# Mutating a minibinder against a Pontibacter SAP domain-containing protein

The target was a SAP domain-containing protein from Pontibacter, or possibly one domain of it.

Target sequence: MDKLELINGLTEVIESKHSKLSSLDLKKLKEIRKELSITKTKEEMASVVLKRMHYLQFFKEILNQLVEFFREPPS

Starting binder sequence: MSVFEIVKNILKGKFGDIWDELEKLLKQGMSDKELVKVAKKGLEKYIKEKGTEEQKKLDDKTINFMAMVLLLTVEVDVEKRN

Structure prediction before any mutation:
């Protein structure tokens, strides 16, 4: 998976007119995109996305355990 | 255990059939573009058969990004074992 392809895919989510994302969700997705832009390896890319994946509605119900076990660090 | 390993194990357990197919096709040399399409079709099937009402309302761009994330996780796991 190329970094630019992943960033473009996330940009399409952020810019989608059919997305039902809150302004807070959009802010968090934009933060993920910013962090992705400075990654250098696929492992770093995965770390950035997977640590914040609970913000995405699709995964919230699947990854509830993750949110509870790995409280986000203070921002 | 790292956040990656924990999330990987959850994804592999939840999407095991999709995971195994992606790993096989990746090792056979299928392109990233085609692998994303395979992952996306697998997620669409999952949503249709087991998805919540909220997951069924997800737009196409979100499903596509989730397919990219799933593929990325498979790729990193395979690379760690090589």
């Amino acid at each position: 998976m190329d970094k630019l392809e992943l960033i473009n895919g996330l940009t399409e989510v952020i810019e989608s007119k059919h997305s039902k994302l809150s302004s807070l969700d959009l802010k968090k997705l934009k933060e993920i995109r910013k962090e992705l832009s400075i990654t250098k390896t696929k492992e770093e890319m995965a770390s950035v996305v997977l640590k914040r994946m609970h913000y995405l509605q699709f995964f919230k119900e699947i990854l509830n355990q993750l949110v509870e076990f790995f409280r986000e660090p203070p921002s | 255990m790292s956040v990656f390993e924990i999330v990987k194990n959850i994804l592999k357990g939840k999407f095991g059939d999709i995971w195994d197919e992606l790993e096989k096709l990746l090792k056979q040399g299928m392109s990233d573009k085609e692998l994303v399409k395979v992952a996306k079709k697998g997620l669409e099937k999952y949503i249709k058969e087991k998805g919540t009402e909220e997951q069924k309302k997800l737009d196409d761009k979100t499903i596509n990004f989730m397919a990219m994330v799933l593929l990325l996780t498979v790729e990193v796991d395979v690379e760690k074992r090589n």

All structures and binding effects described here were predicted by computation, and none was measured in a laboratory.

## Design 1: L43A/E75R/K80M

In the starting binder, which served as the first working design, L43 rested against target F58. Binder E75 hydrogen-bonded to the backbone of target M1 and formed a salt bridge with target K42, while binder K80 paired with target E43.

The mutations were predicted to be very damaging. Both salt bridges disappeared, R75 placed a positive charge beside target K42, and A43 made no lasting contact. Spoiled charge pairing probably contributed, although the mutations were not tested separately.

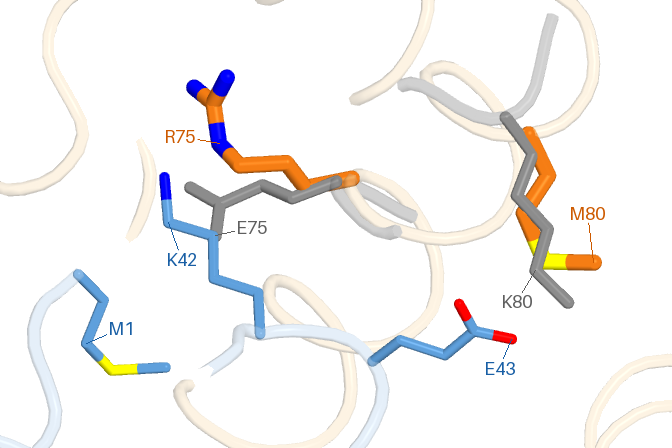
E75R and K80M near target M1, K42 and E43, with old side chains in gray, new ones in orange and target residues in blue. Only one of the repeated predictions is pictured each time, with dashes for its possible hydrogen bonds; some don't hold up in repeat predictions, and the text doesn't count them.

## Design 2: L11Q/M68D/E75K

Binder L11 touched target F59, M68 lay against target M1, E5, L6 and G9, and E75 paired with target K42.

Predicted affinity decreased sharply, and no reliable bound arrangement emerged. Repulsion is a plausible cause, since the old arrangement would put D68 near target E5 and K75 near target K42.

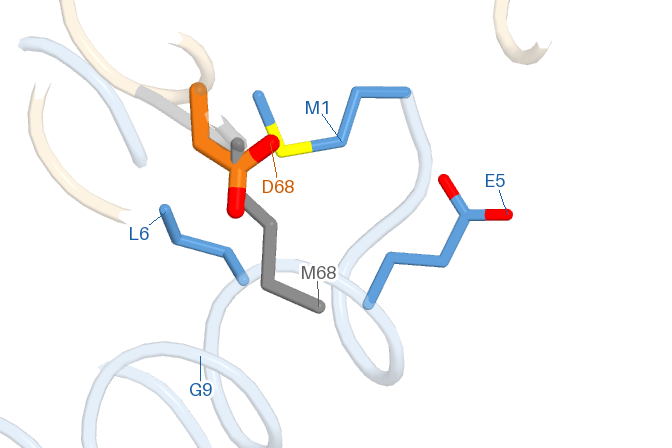
M68D with target M1, E5, L6 and G9.

## Design 3: F4Y/F65I

F4, in the binder's first helix, contacted target A46 and L50. F65, in its fourth helix, sat against L6, G9, L10 and V13 of a target helix.

The calculation strongly disfavored this pair. Y4 kept the same partners, whereas I65 lost target L6 and V13 and picked up target F59. The short, branched isoleucine probably covered this hydrophobic surface less well than a ring.

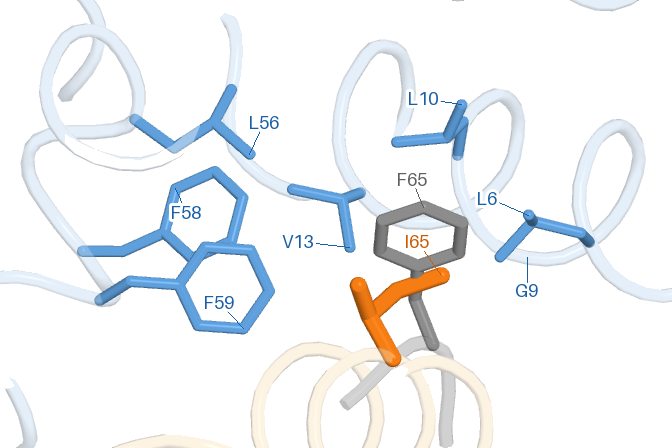
F65I among target L6, G9, L10, V13 and F59.

## Design 4: I6Y/F65I

Binder I6 only grazed target L66, and F65 lay along the target helix from L6 to V13.

This design was predicted to bind far worse. Y6 reached target L66, F69 and F70, but I65 again lost target L6 and V13. Two large losses sharing F65I cast suspicion on that mutation, and the added tyrosine contacts did not rescue the design.

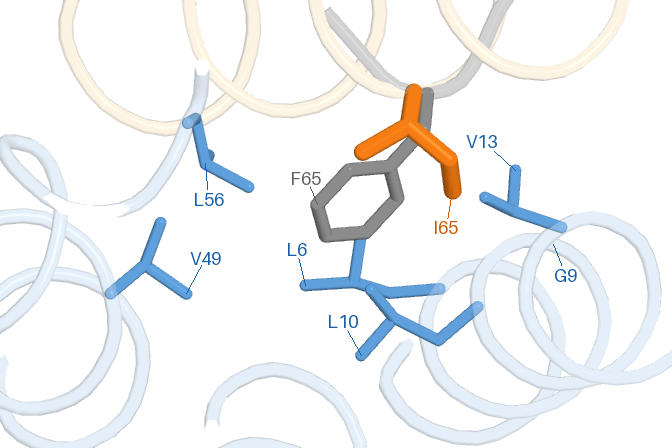
F65I with target L6, G9, L10, V13, V49 and L56.

## Design 5: F15S/Q55F/F65L

Binder F15 touched target F58 and I62, Q55 hydrogen-bonded to the backbone of target F58, and F65 covered target L6, G9, L10 and V13.

The predicted effect was negative. S15 left the interface, and F55 exchanged the hydrogen bond for contact with target E61 and I62. L65 kept target L10 and V13 and added M53, but lost L6 and G9. Removing either original aromatic ring may have weakened the packing.

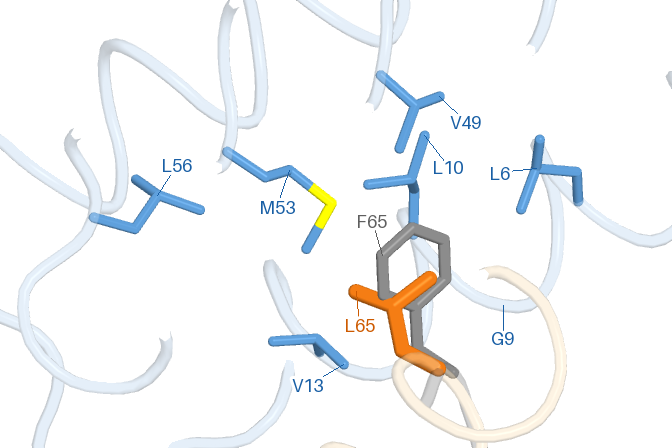
F65L with target L6, G9, L10, V13 and M53.

## Design 6: I6M/M68L

Binder I6 lay at the edge of target L66, while M68 met target M1, E5, L6 and G9.

The mutations were predicted to be tolerated, with no clear gain, and were not kept. M6 settled against target L66, and L68 retained target M1 and L6. Both exchanges preserved hydrophobic character, which may explain why they mattered little.

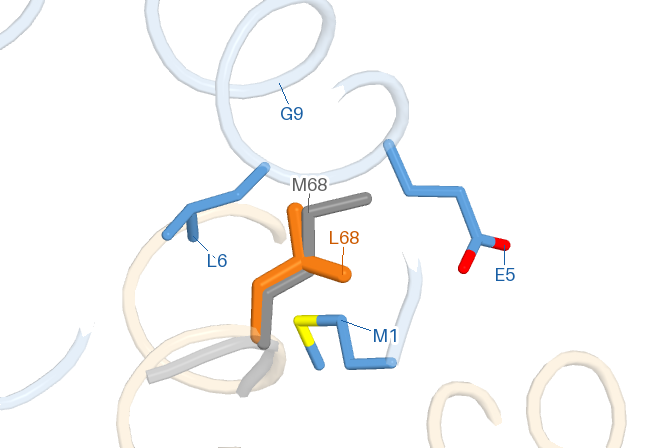
M68L beside target M1, E5, L6 and G9.

## Design 7: Y46I/F65N

Y46, in the binder's second helix, made only glancing contact with target I62. Binder F65 occupied the nonpolar patch around target L6 and L10.

Predicted binding was much worse, and the binder could not be placed with confidence. Asparagine is small and polar, so burying it in that patch would probably cost hydrogen bonds to water while returning little packing. Y46I may also have contributed.

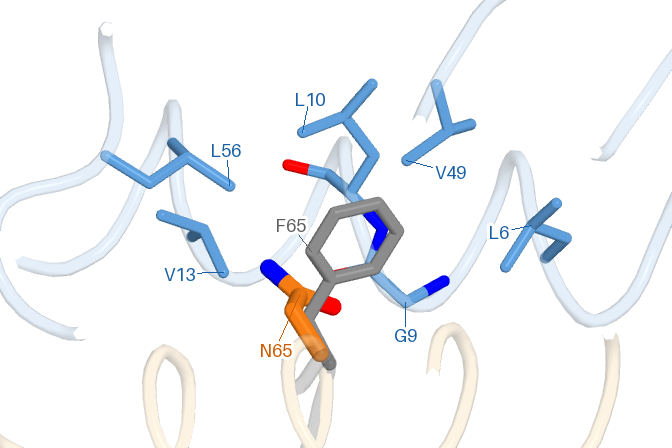
F65N, overlaid on the working design's pose, with target L6, G9, L10 and V13.

## Design 8: F65L/M68H

Binder F65 and M68, about one helical turn apart, both touched target L6 and G9.

The pair was disfavored by the calculation. L65 contacted target L10, V13 and L56, and H68 contacted target M1 and E5. Neither now covered target L6 or G9, a likely reason for the decline.

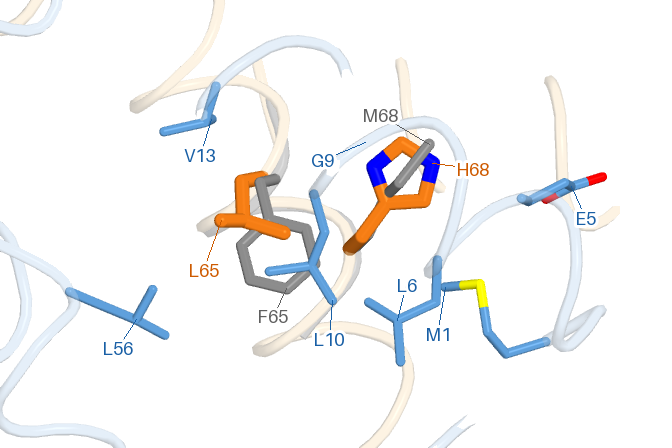
F65L and M68H with target M1, E5, L6, G9, L10, V13 and L56.

## Design 9: F4V/L43K/E75W

Binder F4 leaned on target A46 and L50, L43 touched target F58, and E75 engaged target M1 and K42.

The predicted effect was strongly negative, and there was no trustworthy model of the complex. Each mutation carried a possible cost: a smaller hydrophobic group at binder position 4, a charge in nonpolar surroundings at 43, and a lost salt bridge at 75.

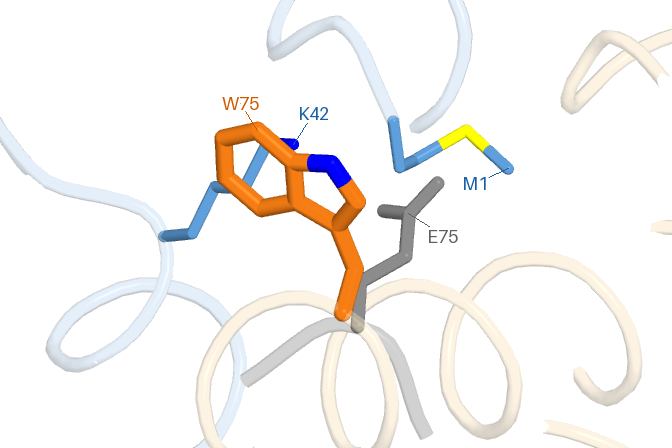
E75W, overlaid on the working design's pose, with target M1 and K42.

## Design 10: V7T/L58M

Binder V7 contacted target L50, M53 and L66, and the binder's loop residue L58 touched target F58.

Predicted affinity was essentially unchanged, so the starting sequence remained the working design. T7 kept target L50 and M53, and M58 stayed on target F58. Threonine resembles valine in shape and methionine is hydrophobic like leucine, which probably preserved the fit.

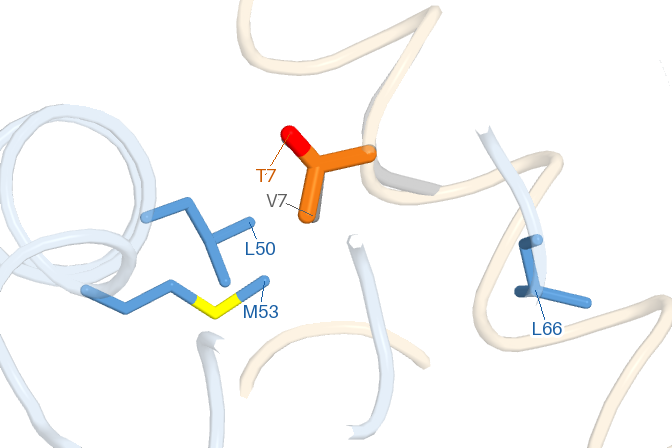
V7T with target L50, M53 and L66.

## Design 11: I6N/T73W/E75I

Binder I6 and T73 lightly brushed target L66 and L50, respectively. Binder E75 held the backbone of target M1 and the charge of target K42.

This combination was predicted to bind worse. N6 met target F69, and W73 covered target A46 and L50, but binder F4 lost those same partners. I75 made neither polar interaction of the glutamate. The tryptophan apparently replaced existing packing, leaving little to offset that loss.

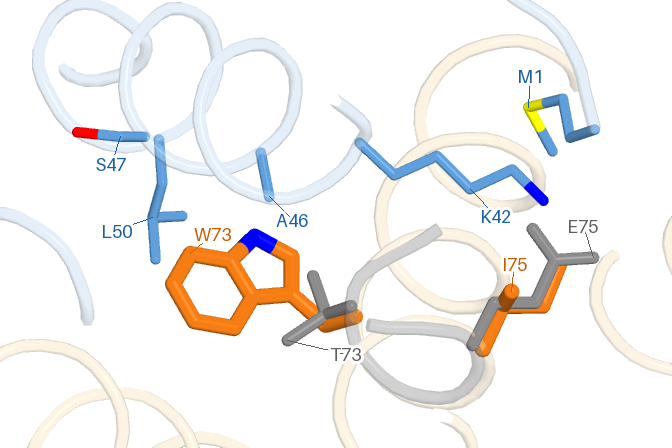
E75I and T73W with target M1, K42, A46, S47 and L50.

## Design 12: V7R/Q55A

Binder V7 sat against target L50, M53 and L66. Q55, in the binder's third helix, touched target F58 and hydrogen-bonded to its backbone.

The mutations were predicted to be advantageous, and both entered the working design. R7 hydrogen-bonded to the backbones of target L50, K51, F69 and R71 while lying against L50 and F69. A55 touched target E61. Arginine combines a long nonpolar stem with a tip that donates hydrogen bonds to carbonyl oxygens, which could explain the gain, although its effect was not separated from that of Q55A.

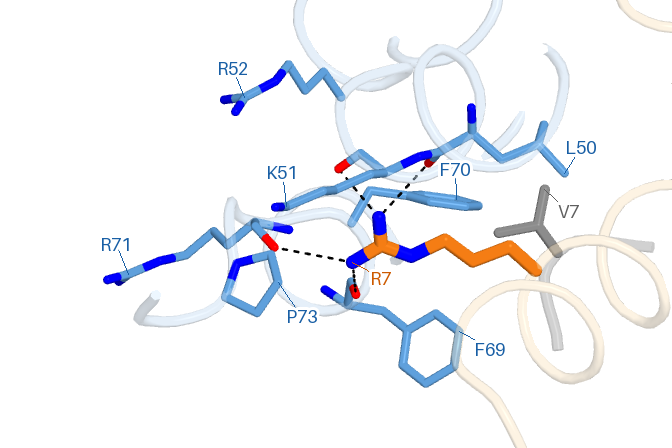
V7R with target L50, K51, F69 and R71.

## Design 13: K14V/K56R

In the new working design, binder K14 touched target L63, and K56 had no persistent partner on the target.

The predicted effect was neutral, and the pair was set aside. V14 still touched target L63, and R56 remained uninvolved, although binder R7 lost its bonds to target F69 and R71. Valine may simply have substituted for the nonpolar part of lysine.

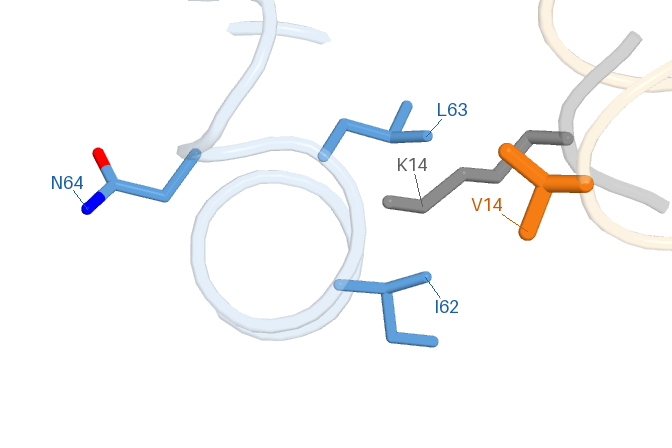
K14V beside target I62, L63 and N64.

## Design 14: L58I/V69L

Binder L58 rested on target F58, and V69, in the fourth helix, contacted target V49 and F59.

Predicted affinity decreased. I58 kept target F58 and L69 touched target V49 and L50, but the binder shifted. Its F4 lost target L50, its I10 lost target F69, and its R7 no longer bonded to that residue's backbone. The extra bulk at binder position 69 may have displaced the first helix, though I58 could also have played a part.

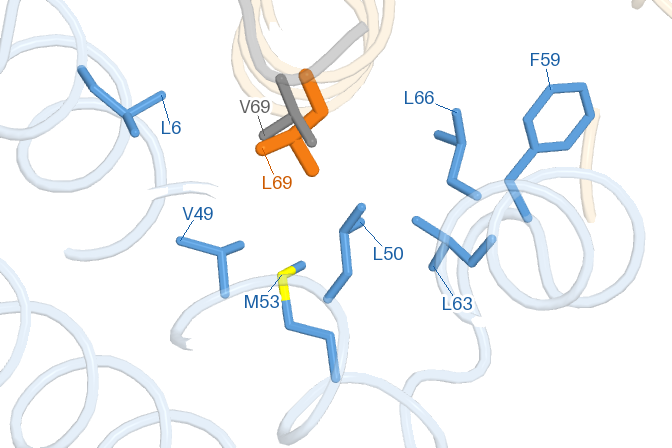
V69L among target L6, V49, L50, M53 and F59.

## Design 15: R7L/L43I/L72R

Binder R7 bonded to the target backbone at L50, K51, F69 and R71, while L43 no longer had a stable target contact. Binder L72 nestled among target M1, K42, M45 and A46.

The calculation heavily disfavored this design and gave no dependable binding geometry. A leucine side chain cannot make arginine's hydrogen bonds, and R72 would bring a positive charge into a largely nonpolar site beside target K42. Either could account for the loss.

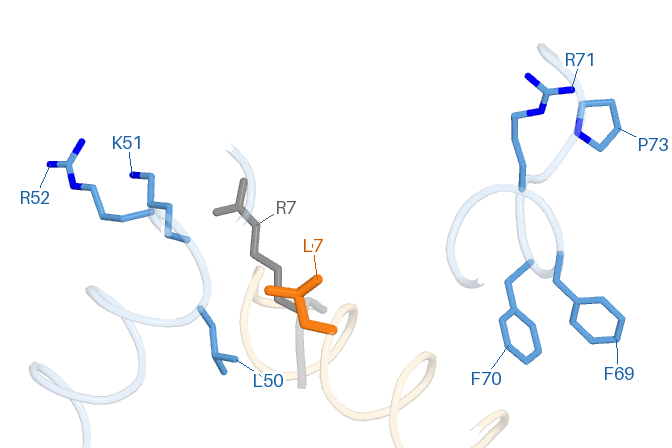
R7L with target L50, K51, F69 and R71.

## Design 16: G16P/T52S/F65W

Binder G16 made no regular contact with the target, T52 hydrogen-bonded to target E61, and F65 lay on target L6, G9, L10 and V13.

The design was predicted to bind about as well as the working design and was not adopted. P16 stayed off the interface, and S52 kept the hydrogen bond. W65 retained the old partners, added target L29, V49, F58 and F59, and bonded to the backbone of target L6. These contacts do not explain the absence of a gain. Proline may have imposed an offsetting cost on the binder's first helix.

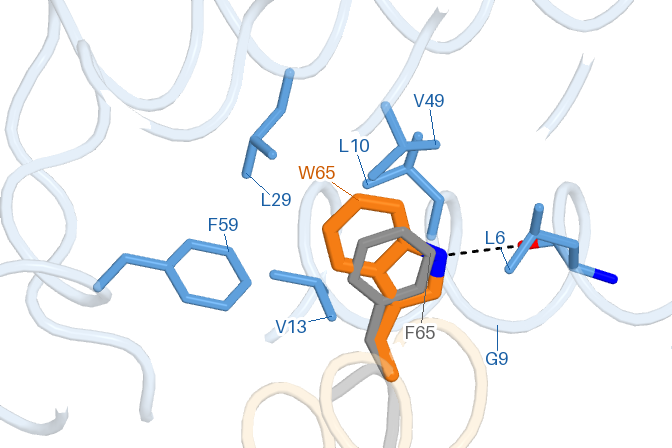
F65W with target L6, G9, L10, V13, L29, V49 and F59.

## Design 17: K14V/L22V/F65W

Binder K14 contacted target L63, L22 had no sustained target contact, and F65 covered target L6, G9, L10 and V13.

Predicted affinity increased, and all three mutations joined the working design. V14 touched target L63 and L66, while V22 remained outside the interface. W65 bonded to the backbone of target L6 and extended to target L29, I32 and V49. New hydrogen bonds also linked binder R7 to target H54, and binder Y46 to target L63 and Q65.

The larger indole ring, with its NH donor, plausibly suited the site. However, F65W and K14V had each appeared in a neutral design, and L22V was never tested elsewhere, so the gain can be assigned only to the combination.

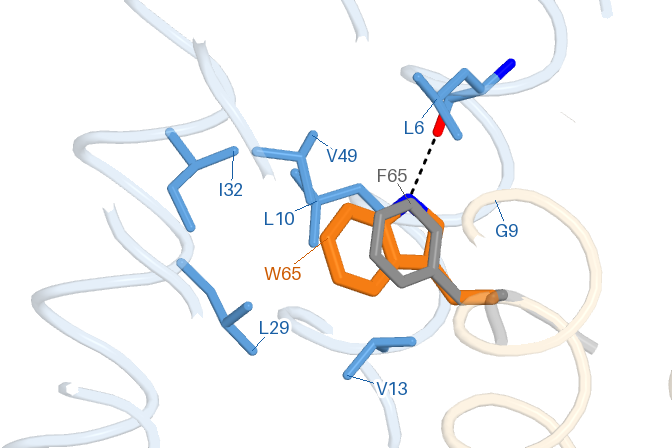
F65W with target L6, G9, L10, V13, L29, I32 and V49.

## The resulting binder

Design 17 was the best overall. It carried V7R/K14V/L22V/Q55A/F65W, gave a confidently modelled complex, and was predicted to bind far better than the starting binder.

Final sequence: MSVFEIRKNILKGVFGDIWDEVEKLLKQGMSDKELVKVAKKGLEKYIKEKGTEEAKKLDDKTINWMAMVLLLTVEVDVEKRN

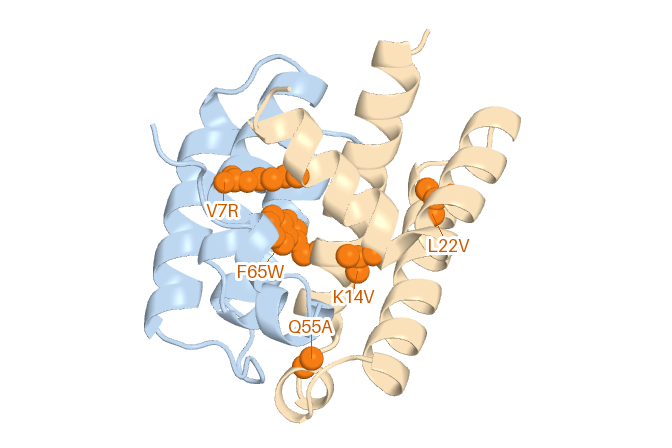
The whole final complex, with the target in pale blue, the binder in pale orange and side chains that differ from the start as orange spheres.

## What this target wants from a binder

The predictions favor a hydrophobic core built on the binder's fourth helix. Position 65 calls for a large aromatic side chain against target L6, G9, L10 and V13, with tryptophan also able to bond to the backbone. Binder M66, M68, V69 and L72 continue this nonpolar face. Complementary charges flank it, with binder K61 opposite target E12, binder E75 and E79 opposite target K42, and binder K80 opposite target E43.

On the first helix, the favored pattern is arginine at position 7, reaching the backbone of target L50 and K51, surrounded by hydrophobic residues at 4, 10, 11, 14 and 15. Binder Y46 and T52 add hydrogen bonds along the target stretch from E61 to Q65.

Because mutations always came in groups, the cautions are inferences. The calculations disfavored designs that put a smaller or polar residue at binder position 65, replaced the glutamate at 75, introduced charge at 68 or 72, or enlarged the valine at 69. Added contacts were no guarantee of better predicted binding, particularly when existing packing or charge pairing was lost at the same time.